Recognition of a DUF4467 domain by a helical minibinder

A surface that mixes nonpolar side chains with charged groups poses a double problem: a partner must cover the greasy parts without stranding the polar ones away from water. The surface in this case belonged to a DUF4467 domain-containing protein from Bacillaceae, and the partner was a 63-residue minibinder of two helices joined by a loop. Nothing here was measured; every structure and every effect on binding was predicted.

Target sequence: MRFKPLVVLILSLSFLSACKDDYEKTKSIQKEKYDSAINQVIELENERLKSENKPEIKRNETGIVVYNKGELIWLLYYVDSKEVTATYQKENNKYVLLPAKEASDKIDEANEEYIENLGKK

Starting binder: SEEEQIEELRRIARELARLRRLARLLAEQMREGIITREEGEIILRWIIRKMEEAEEEAEEVLQ

In silico complex, binder last:
């Protein structure tokens, strides 16, 4: 009973066909759209991690969700096998880290627009 | 208290709603070719695990 929504989700995704050729072109366009913003946020998070004597994260190993046309960028990565999240909000053409509760509230009402590497590692 | 239980269940419901929206976006990106099948399976497994964890948390609240 508890897995009914998951079963529907899995079955829905099983109808997806391979779009290999279009995939490479479409991914390049979407990646370019948010590339600068994502790289800025990764750099900001690495500055914070460095100040705390923590290992650097790499974009290709970091889960990323972009919300509201780049207004919010959510990061997911792992430190000692524990999930760590950080959410950045665009303010005056710069990104600032949000406190966890404020981030959760904003994400609950936001529109997801781009996913990268989520669940990797 | 009953008020704390209700509020925790509402938080869990919002988390499940967010996970459902992520699953819909994932399906769209896979259909449009933005995400490969291999990348999509990793993301989907993460989403499913999070949904299962949320359901377990809800069961604990209702004990």
């Amino acid at each position: 009973m508890r897995f009914k929504p998951l079963v529907v989700l899995i079955l829905s995704l099983s109808f997806l066909s391979a779009c290999k050729d279009d995939y490479e072109k479409t991914k390049s366009i979407q990646k370019e759209k948010y590339d600068s913003a994502i790289n800025q946020v990764i750099e900001l998070e690495n500055e914070r991690l460095k100040s705390e004597n923590k290992p650097e994260i790499k974009r290709n190993e970091t889960g990323i969700v972009v919300y509201n046309k780049g207004e919010l960028i959510w990061l997911l990565y792992y430190v000692d096998s524990k999930e760590v999240t950080a959410t950045y909000q665009k303010e005056n053409n710069k990104y600032v880290l949000l406190p966890a509760k404020e981030a959760s509230d904003k994400i609950d009402e936001a529109n997801e627009e781009y996913i990268e590497n989520l669940g990797k590692k | 208290s009953e008020e704390e239980q209700i509020e925790e269940l509402r938080r869990i419901a919002r988390e499940l709603a967010r996970l459902r929206r992520l699953a819909r976006l994932l399906a769209e990106q896979m259909r449009e070719g933005i995400i490969t099948r291999e990348e999509g399976e990793i993301i989907l497994r993460w989403i499913i695990r999070k949904m299962e964890e949320a359901e377990e948390e809800a069961e604990e609240v209702l004990q």

Each variant was compared with the baseline, the best design up to that point. Residues belong to the binder unless marked as the target's.

1. I35→F/L44→V altered a loop residue that grazed target Y23 and I115 and a second-helix residue with no steady contact. In this binder, the replacements sharply reduced predicted binding. F35 lay against target I115, V44 met target I10 and L11, and R18 reached target W74. These added contacts did not explain the loss.

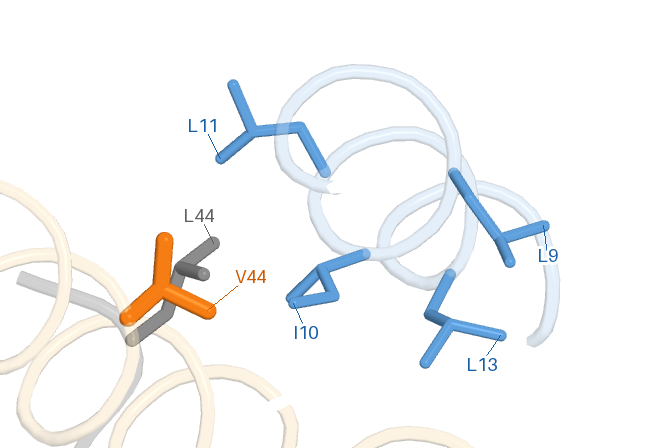
L44→V near target L9, I10, L11 and L13, with the old side chain gray, the new one orange and the target's residues blue. The close-ups each come from a single predicted structure, whose polar contacts are dashed; only those that persist from model to model count as bonds in the text.

2. A23→V/Q29→I changed the first helix, where A23 had no lasting contact and Q29 brushed target E113, Y114 and I115. Carrying both, the binder was predicted to bind far worse than the baseline, and its position on the target became uncertain. Both new side chains branch at the β-carbon, which may have strained the helix.

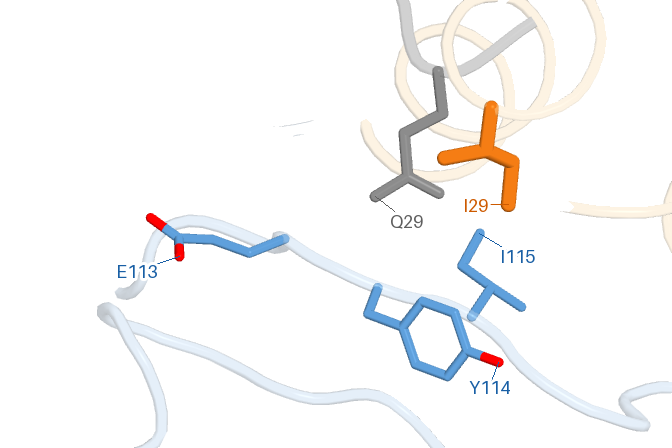
Q29→I beside target E113, Y114 and I115.

3. L26→I/E39→S replaced a leucine at the edge of target I115 and a glutamate that formed a salt bridge with target K27. Here the pair lowered computed binding greatly, leaving no reliable model of the complex. Serine is short and uncharged, so a lost ion pair was one plausible cause, although I26 could also have contributed.

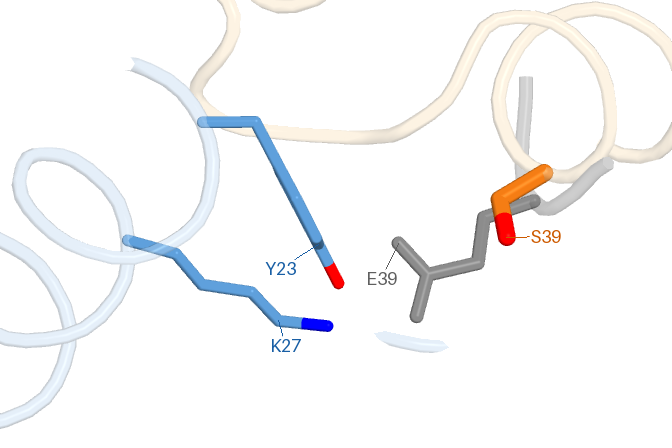
E39→S with target Y23 and K27, the variant superposed on the baseline pose.

4. R21→Q/L26→I combined the same replacement at 26 with one at a well-connected arginine. R21 hydrogen-bonded to the backbone of target I107 and D108, and both lay against and ion-paired with target E112. The prediction: binding deteriorated severely, with no dependable placement. Glutamine lacks the charge and reach of arginine, but I26 had now appeared in two large losses and was equally suspect.

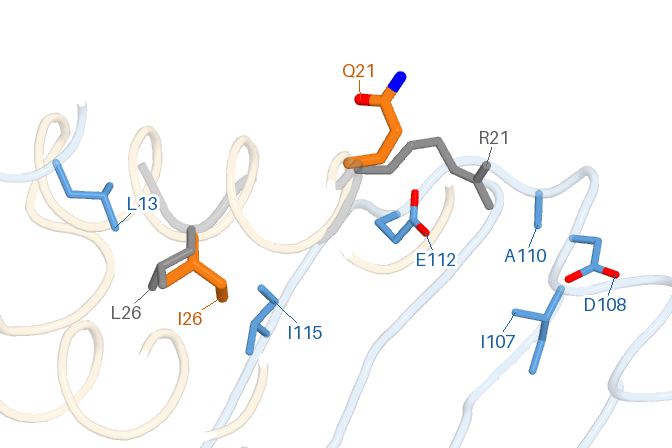
R21→Q/L26→I with target I107, D108, E112 and I115, the variant superposed on the baseline pose.

5. K50→L/E55→Q removed two charges from the second helix. K50 paired with target E83, while E55 only skimmed target R2. Once these were introduced, the binder became a much weaker predicted binder and could not be placed with confidence. Leucine offers nothing to a carboxylate, which made position 50 the likelier cause.

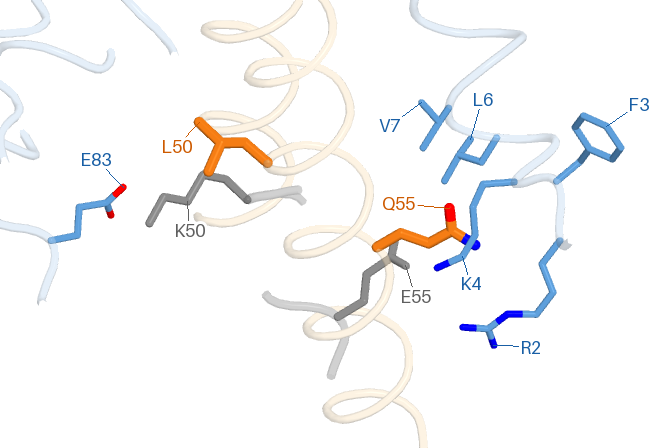
K50→L/E55→Q with target E83 and the target segment around R2 and F3.

6. E39→L/W46→L replaced the partner of target K27 and a tryptophan that rested on target W74, L76, L118 and G119 while hydrogen-bonding to target E83. In this binder, the pair reduced predicted binding drastically, and no trustworthy pose emerged. Leucine could supply neither the charge at 39 nor the broad ring face at 46, and either deficit might have sufficed.

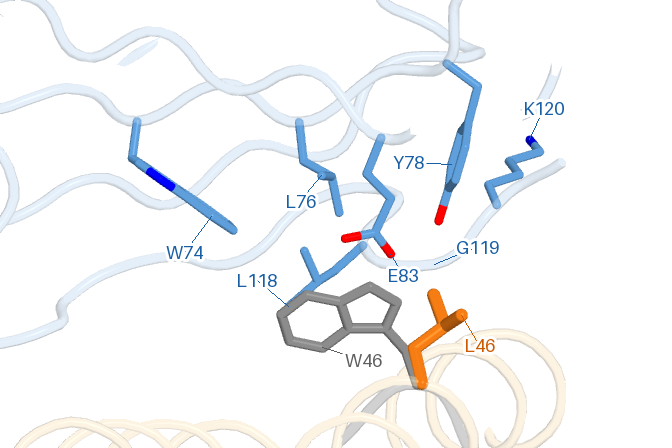
W46→L with target W74, L76, E83, L118 and G119, the variant superposed on the baseline pose.

7. R14→V/E55→Y exchanged an arginine that lay on and ion-paired with target D108, along with the glutamate near target R2. Carrying these, the binder bound worse than the baseline in the model. V14 still touched target D108, without a salt bridge, and Y55 found no steady partner. The bridge from E39 to target K27 and the hydrogen bond from R21 to target I107 also vanished, suggesting a wider loosening of polar contacts.

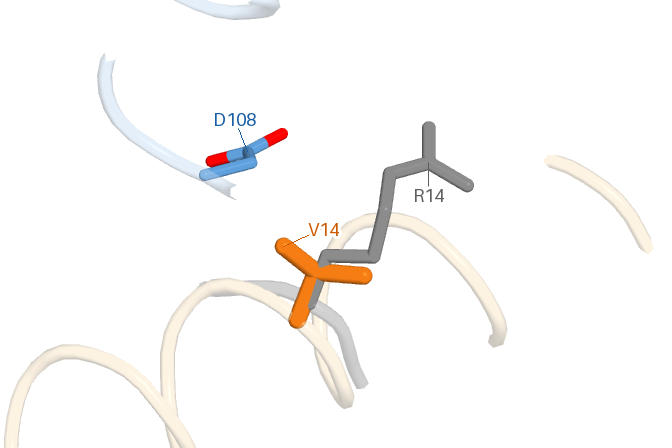
R14→V beside target D108.

8. L25→I/K50→R made conservative changes to a leucine covering target E112 through I115 and to the lysine paired with target E83. Here the replacements kept predicted binding about steady. The binder shifted: I25 retained only target E112 and I115, while R50 preserved the salt bridge. Q29 settled onto target Y114 and I115, and E55 onto target F3, perhaps offsetting hydrogen bonds lost by R21 and W46. Either basic residue apparently served at 50.

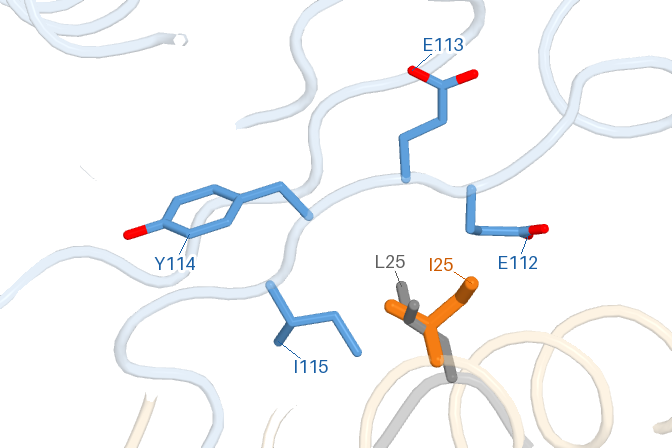
L25→I against target E112, E113, Y114 and I115.

9. E15→T/E55→R removed two acids, the first without a regular partner and the second barely reaching target R2. The computed result: binding held roughly steady. Neither new residue engaged the target consistently. Tolerance of a charge reversal at 55 pointed further toward positions 50 and 14 as the causes in variants 5 and 7.

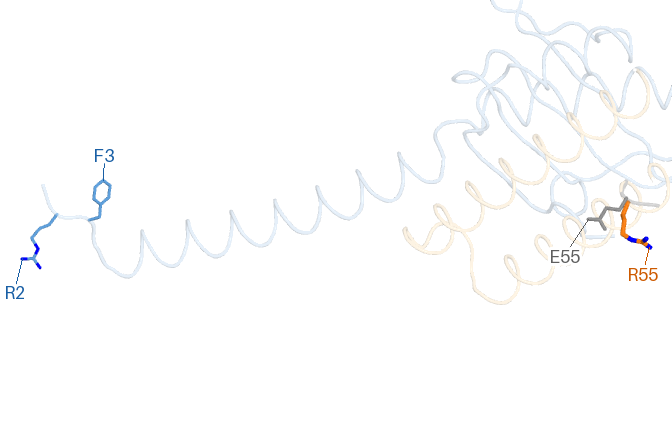
E55→R near target R2 and F3.

10. I35→H/I42→M replaced the loop isoleucine that grazed target Y23 and I115 and a second-helix isoleucine resting on target G119. Once both were introduced, the binder became a tighter predicted binder and the new baseline. H35 hydrogen-bonded to the backbone of target I115, and M42 stretched across target N117, G119 and K120. The pose moved, bringing M30 and L44 onto target F15 and breaking the bond from W46 to target E83. A polar ring satisfying exposed backbone and a flexible chain following a loop could both have helped.

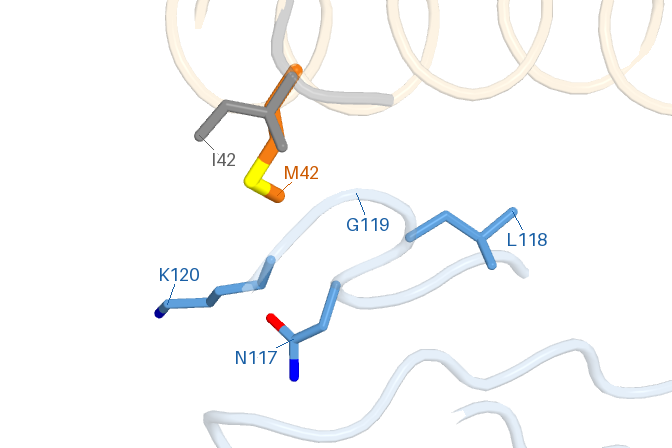
I42→M along target N117, L118, G119 and K120.

11. W46→Y/E52→M changed the ring seated on target W74, L76, L118 and G119, plus a glutamate with no steady contact. In this binder, the pair did not appreciably alter predicted binding, and the baseline stayed. Y46 kept all those neighbors except target W74, M52 remained unengaged, and R49 gained a salt bridge with target E83. Tyrosine probably retained enough flat surface for this patch.

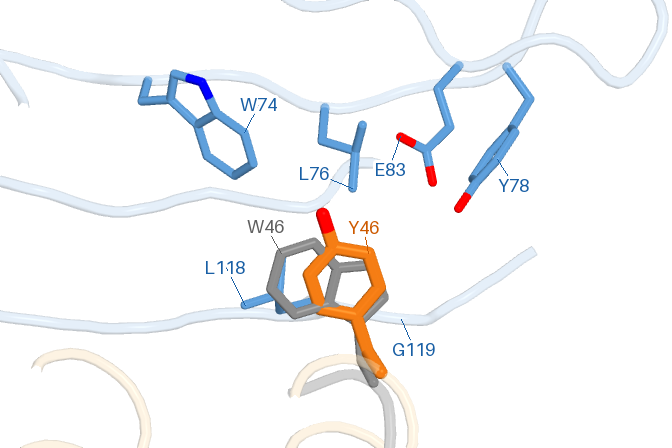
W46→Y with target W74, L76, E83, L118 and G119.

12. L22→A/R37→S shortened a leucine nestled against target V65, E112 and I115 and an arginine that skimmed target L16 and C19. Carrying these, the binder was expected to bind far worse. A22 scarcely reached target E112 and I115, S37 had no steady partner, and the displaced binder lost its contacts with target F15. The likeliest cause was the nonpolar space left unfilled at 22.

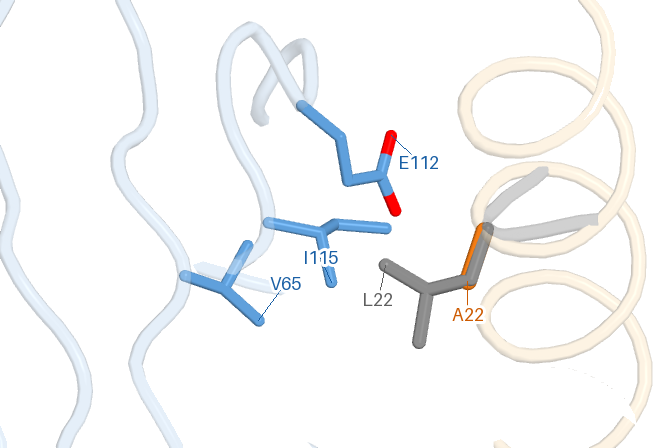
L22→A facing target V65, E112 and I115.

13. R37→E/L44→E put acids in place of that same arginine and of a leucine lying on target L11 and F15. Here the replacements kept modelled binding essentially level, and neither was retained. The pose shifted, E37 made no lasting contact, E44 just brushed target S14, and M30 left target F15. Both R37 and the F15 contacts therefore seemed dispensable, strengthening the case for L22 in variant 12.

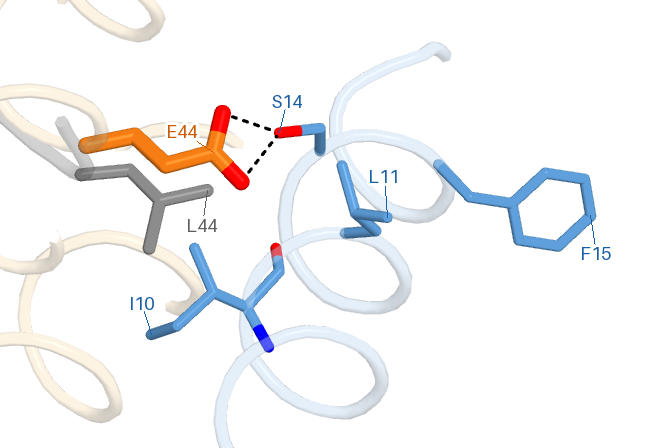
L44→E near target I10, L11, S14 and F15.

14. G33→L/I34→D altered the loop, where G33 lay just within reach of target Y23 and K27 and I34 leaned on target Q30. The prediction: binding deteriorated steeply. L33 had no steady partner, and D34 only grazed target K27 and Q30. The binder moved, M30 lost target F15, and R49 paired with target E83. Losing glycine may have distorted the turn, while aspartate probably could not replace the nonpolar surface of isoleucine.

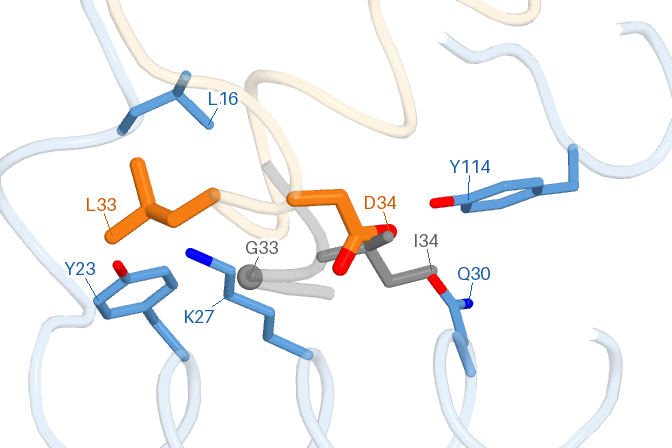
G33→L/I34→D near target Y23, K27, Q30 and Y114.

15. L25→R/M42→Q put polar residues in place of the leucine over target E112 through I115 and the methionine along target N117, G119 and K120. Once these were introduced, the binder became a weaker predicted binder. R25 and Q42 hydrogen-bonded to the backbone of target E112 and L118, respectively, but each touched fewer residues. R18 gained target D108, while R21 no longer lay against target E112. The new bonds apparently did not repay the lost nonpolar coverage.

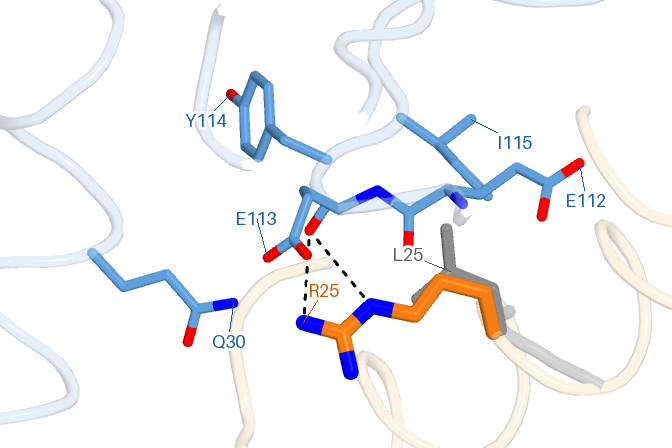
L25→R beside target E112, E113, Y114 and I115.

16. R18→W/L44→R replaced an arginine resting on target I107 and the leucine on target L11 and F15. In this binder, the pair boosted predicted binding and was carried forward. W18 kept target I107, lay against target W74 and hydrogen-bonded to target Y67. R44 had no steady contact, and M30 left target F15. The indole, offering both an aromatic face and a donor, was the more plausible source of the gain, though it was not tested alone.

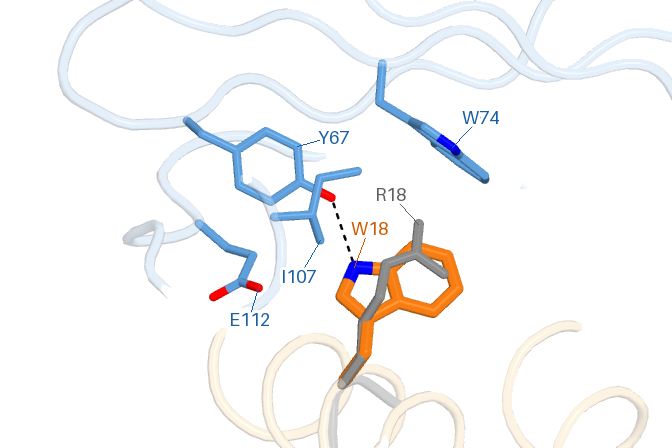
R18→W among target Y67, W74, I107 and E112.

17. Q29→L/E56→R changed a glutamine that by then rested on target Y114 and hydrogen-bonded to the backbone of target I115, plus an unengaged glutamate. Carrying both, the binder was predicted to bind better and became the baseline. L29 covered target Y114 and I115, while R56 found no regular partner. I34 gained target K27 and Y114 but lost a backbone hydrogen bond to target K31, and W18 left target I107. Leucine probably suited this nonpolar patch while fitting a helix better than the isoleucine of variant 2.

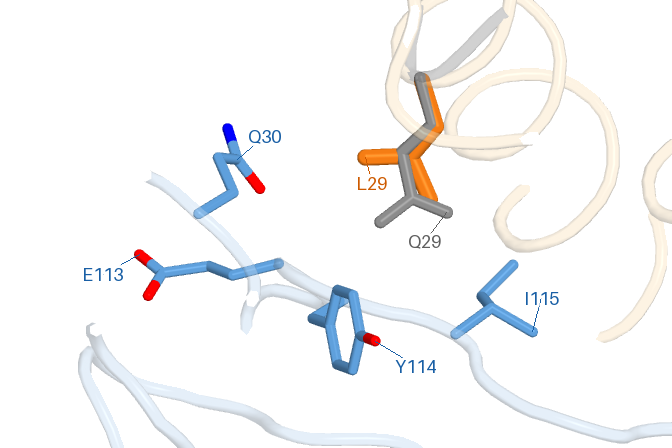
Q29→L with target Q30, E113, Y114 and I115, the earlier binder superposed on the variant's pose.

18. R31→M/E52→D replaced one residue in each helix, neither in steady contact with the target. Here the pair lowered predicted binding greatly, and the binder's placement became unreliable. Interface contacts offered no explanation. Aspartate's poor helix propensity, or a lost interaction within the binder, may have mattered.

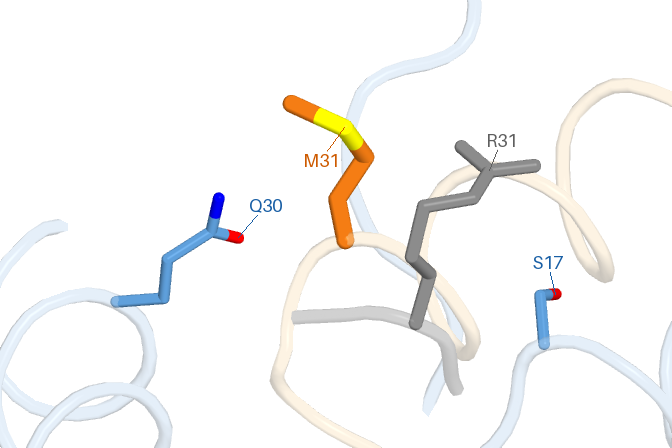
R31→M near target S17 and Q30, the variant superposed on the baseline pose.

19. H35→F/E52→Q replaced the histidine bonded to the backbone of target I115 and, again, the unengaged E52. The computed result: binding deteriorated sharply, with no credible pose. Phenylalanine cannot make that hydrogen bond, and it had also accompanied the large loss in variant 1. Position 52 could not be cleared, however, since only methionine had been tolerated there.

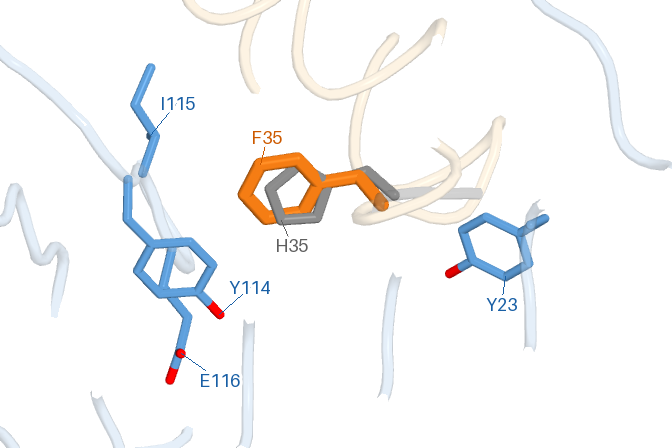
H35→F with target Y23, Y114, I115 and E116, the variant superposed on the baseline pose.

The best design was variant 17, which carried R18→W/Q29→L/I35→H/I42→M/L44→R/E56→R. Its predicted binding was far better than that of the starting binder, and its interface was modelled with confidence. In that final model, R44 did rest on target F15.

Final binder: SEEEQIEELRRIARELAWLRRLARLLAELMREGIHTREEGEMIRRWIIRKMEEAEREAEEVLQ

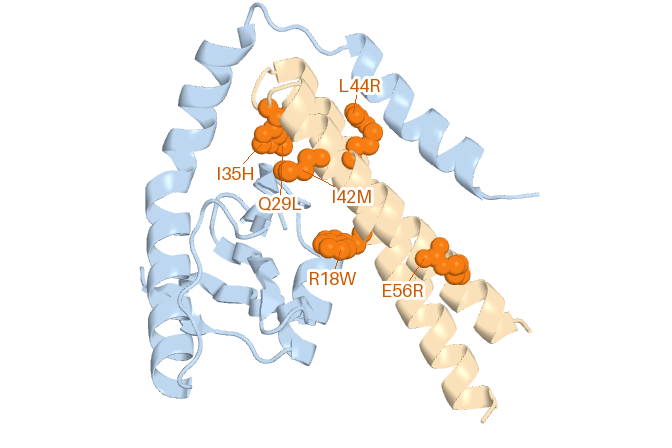
The whole final complex, with the target pale blue, the binder pale orange and the side chains that differ from the start as orange spheres.

Because replacements always came in pairs, the preferences of single positions remained inferences. The predictions favored nonpolar coverage of the target's stretch from V65 and E112 to K120: leucine at 22 and 29, leucine or isoleucine at 25, methionine at 42, and isoleucine at 43, with I34 closing in from the loop. They favored aromatic rings on the target's strands, with tryptophan at 18 beside target Y67 and W74, and tryptophan or tyrosine at 46 over target L76 and L118. Among polar groups, they favored histidine at 35 for the backbone of target I115, and positive charges at 14, 21 and 50 for target D108, E112 and E83.

The predictions disfavored variants that removed those charges, shrank 22 or 46 to a smaller aliphatic residue, made 25 and 42 polar, placed phenylalanine at 35 or remodelled G33 and I34. They also counseled keeping E39, although its salt bridge was absent from the final model, and treating new β-branched residues at 23, 26 and 29 with caution. Positions 15, 37, 44 and 55 accepted changes of charge, but lying outside the interface did not by itself make a position safe to replace.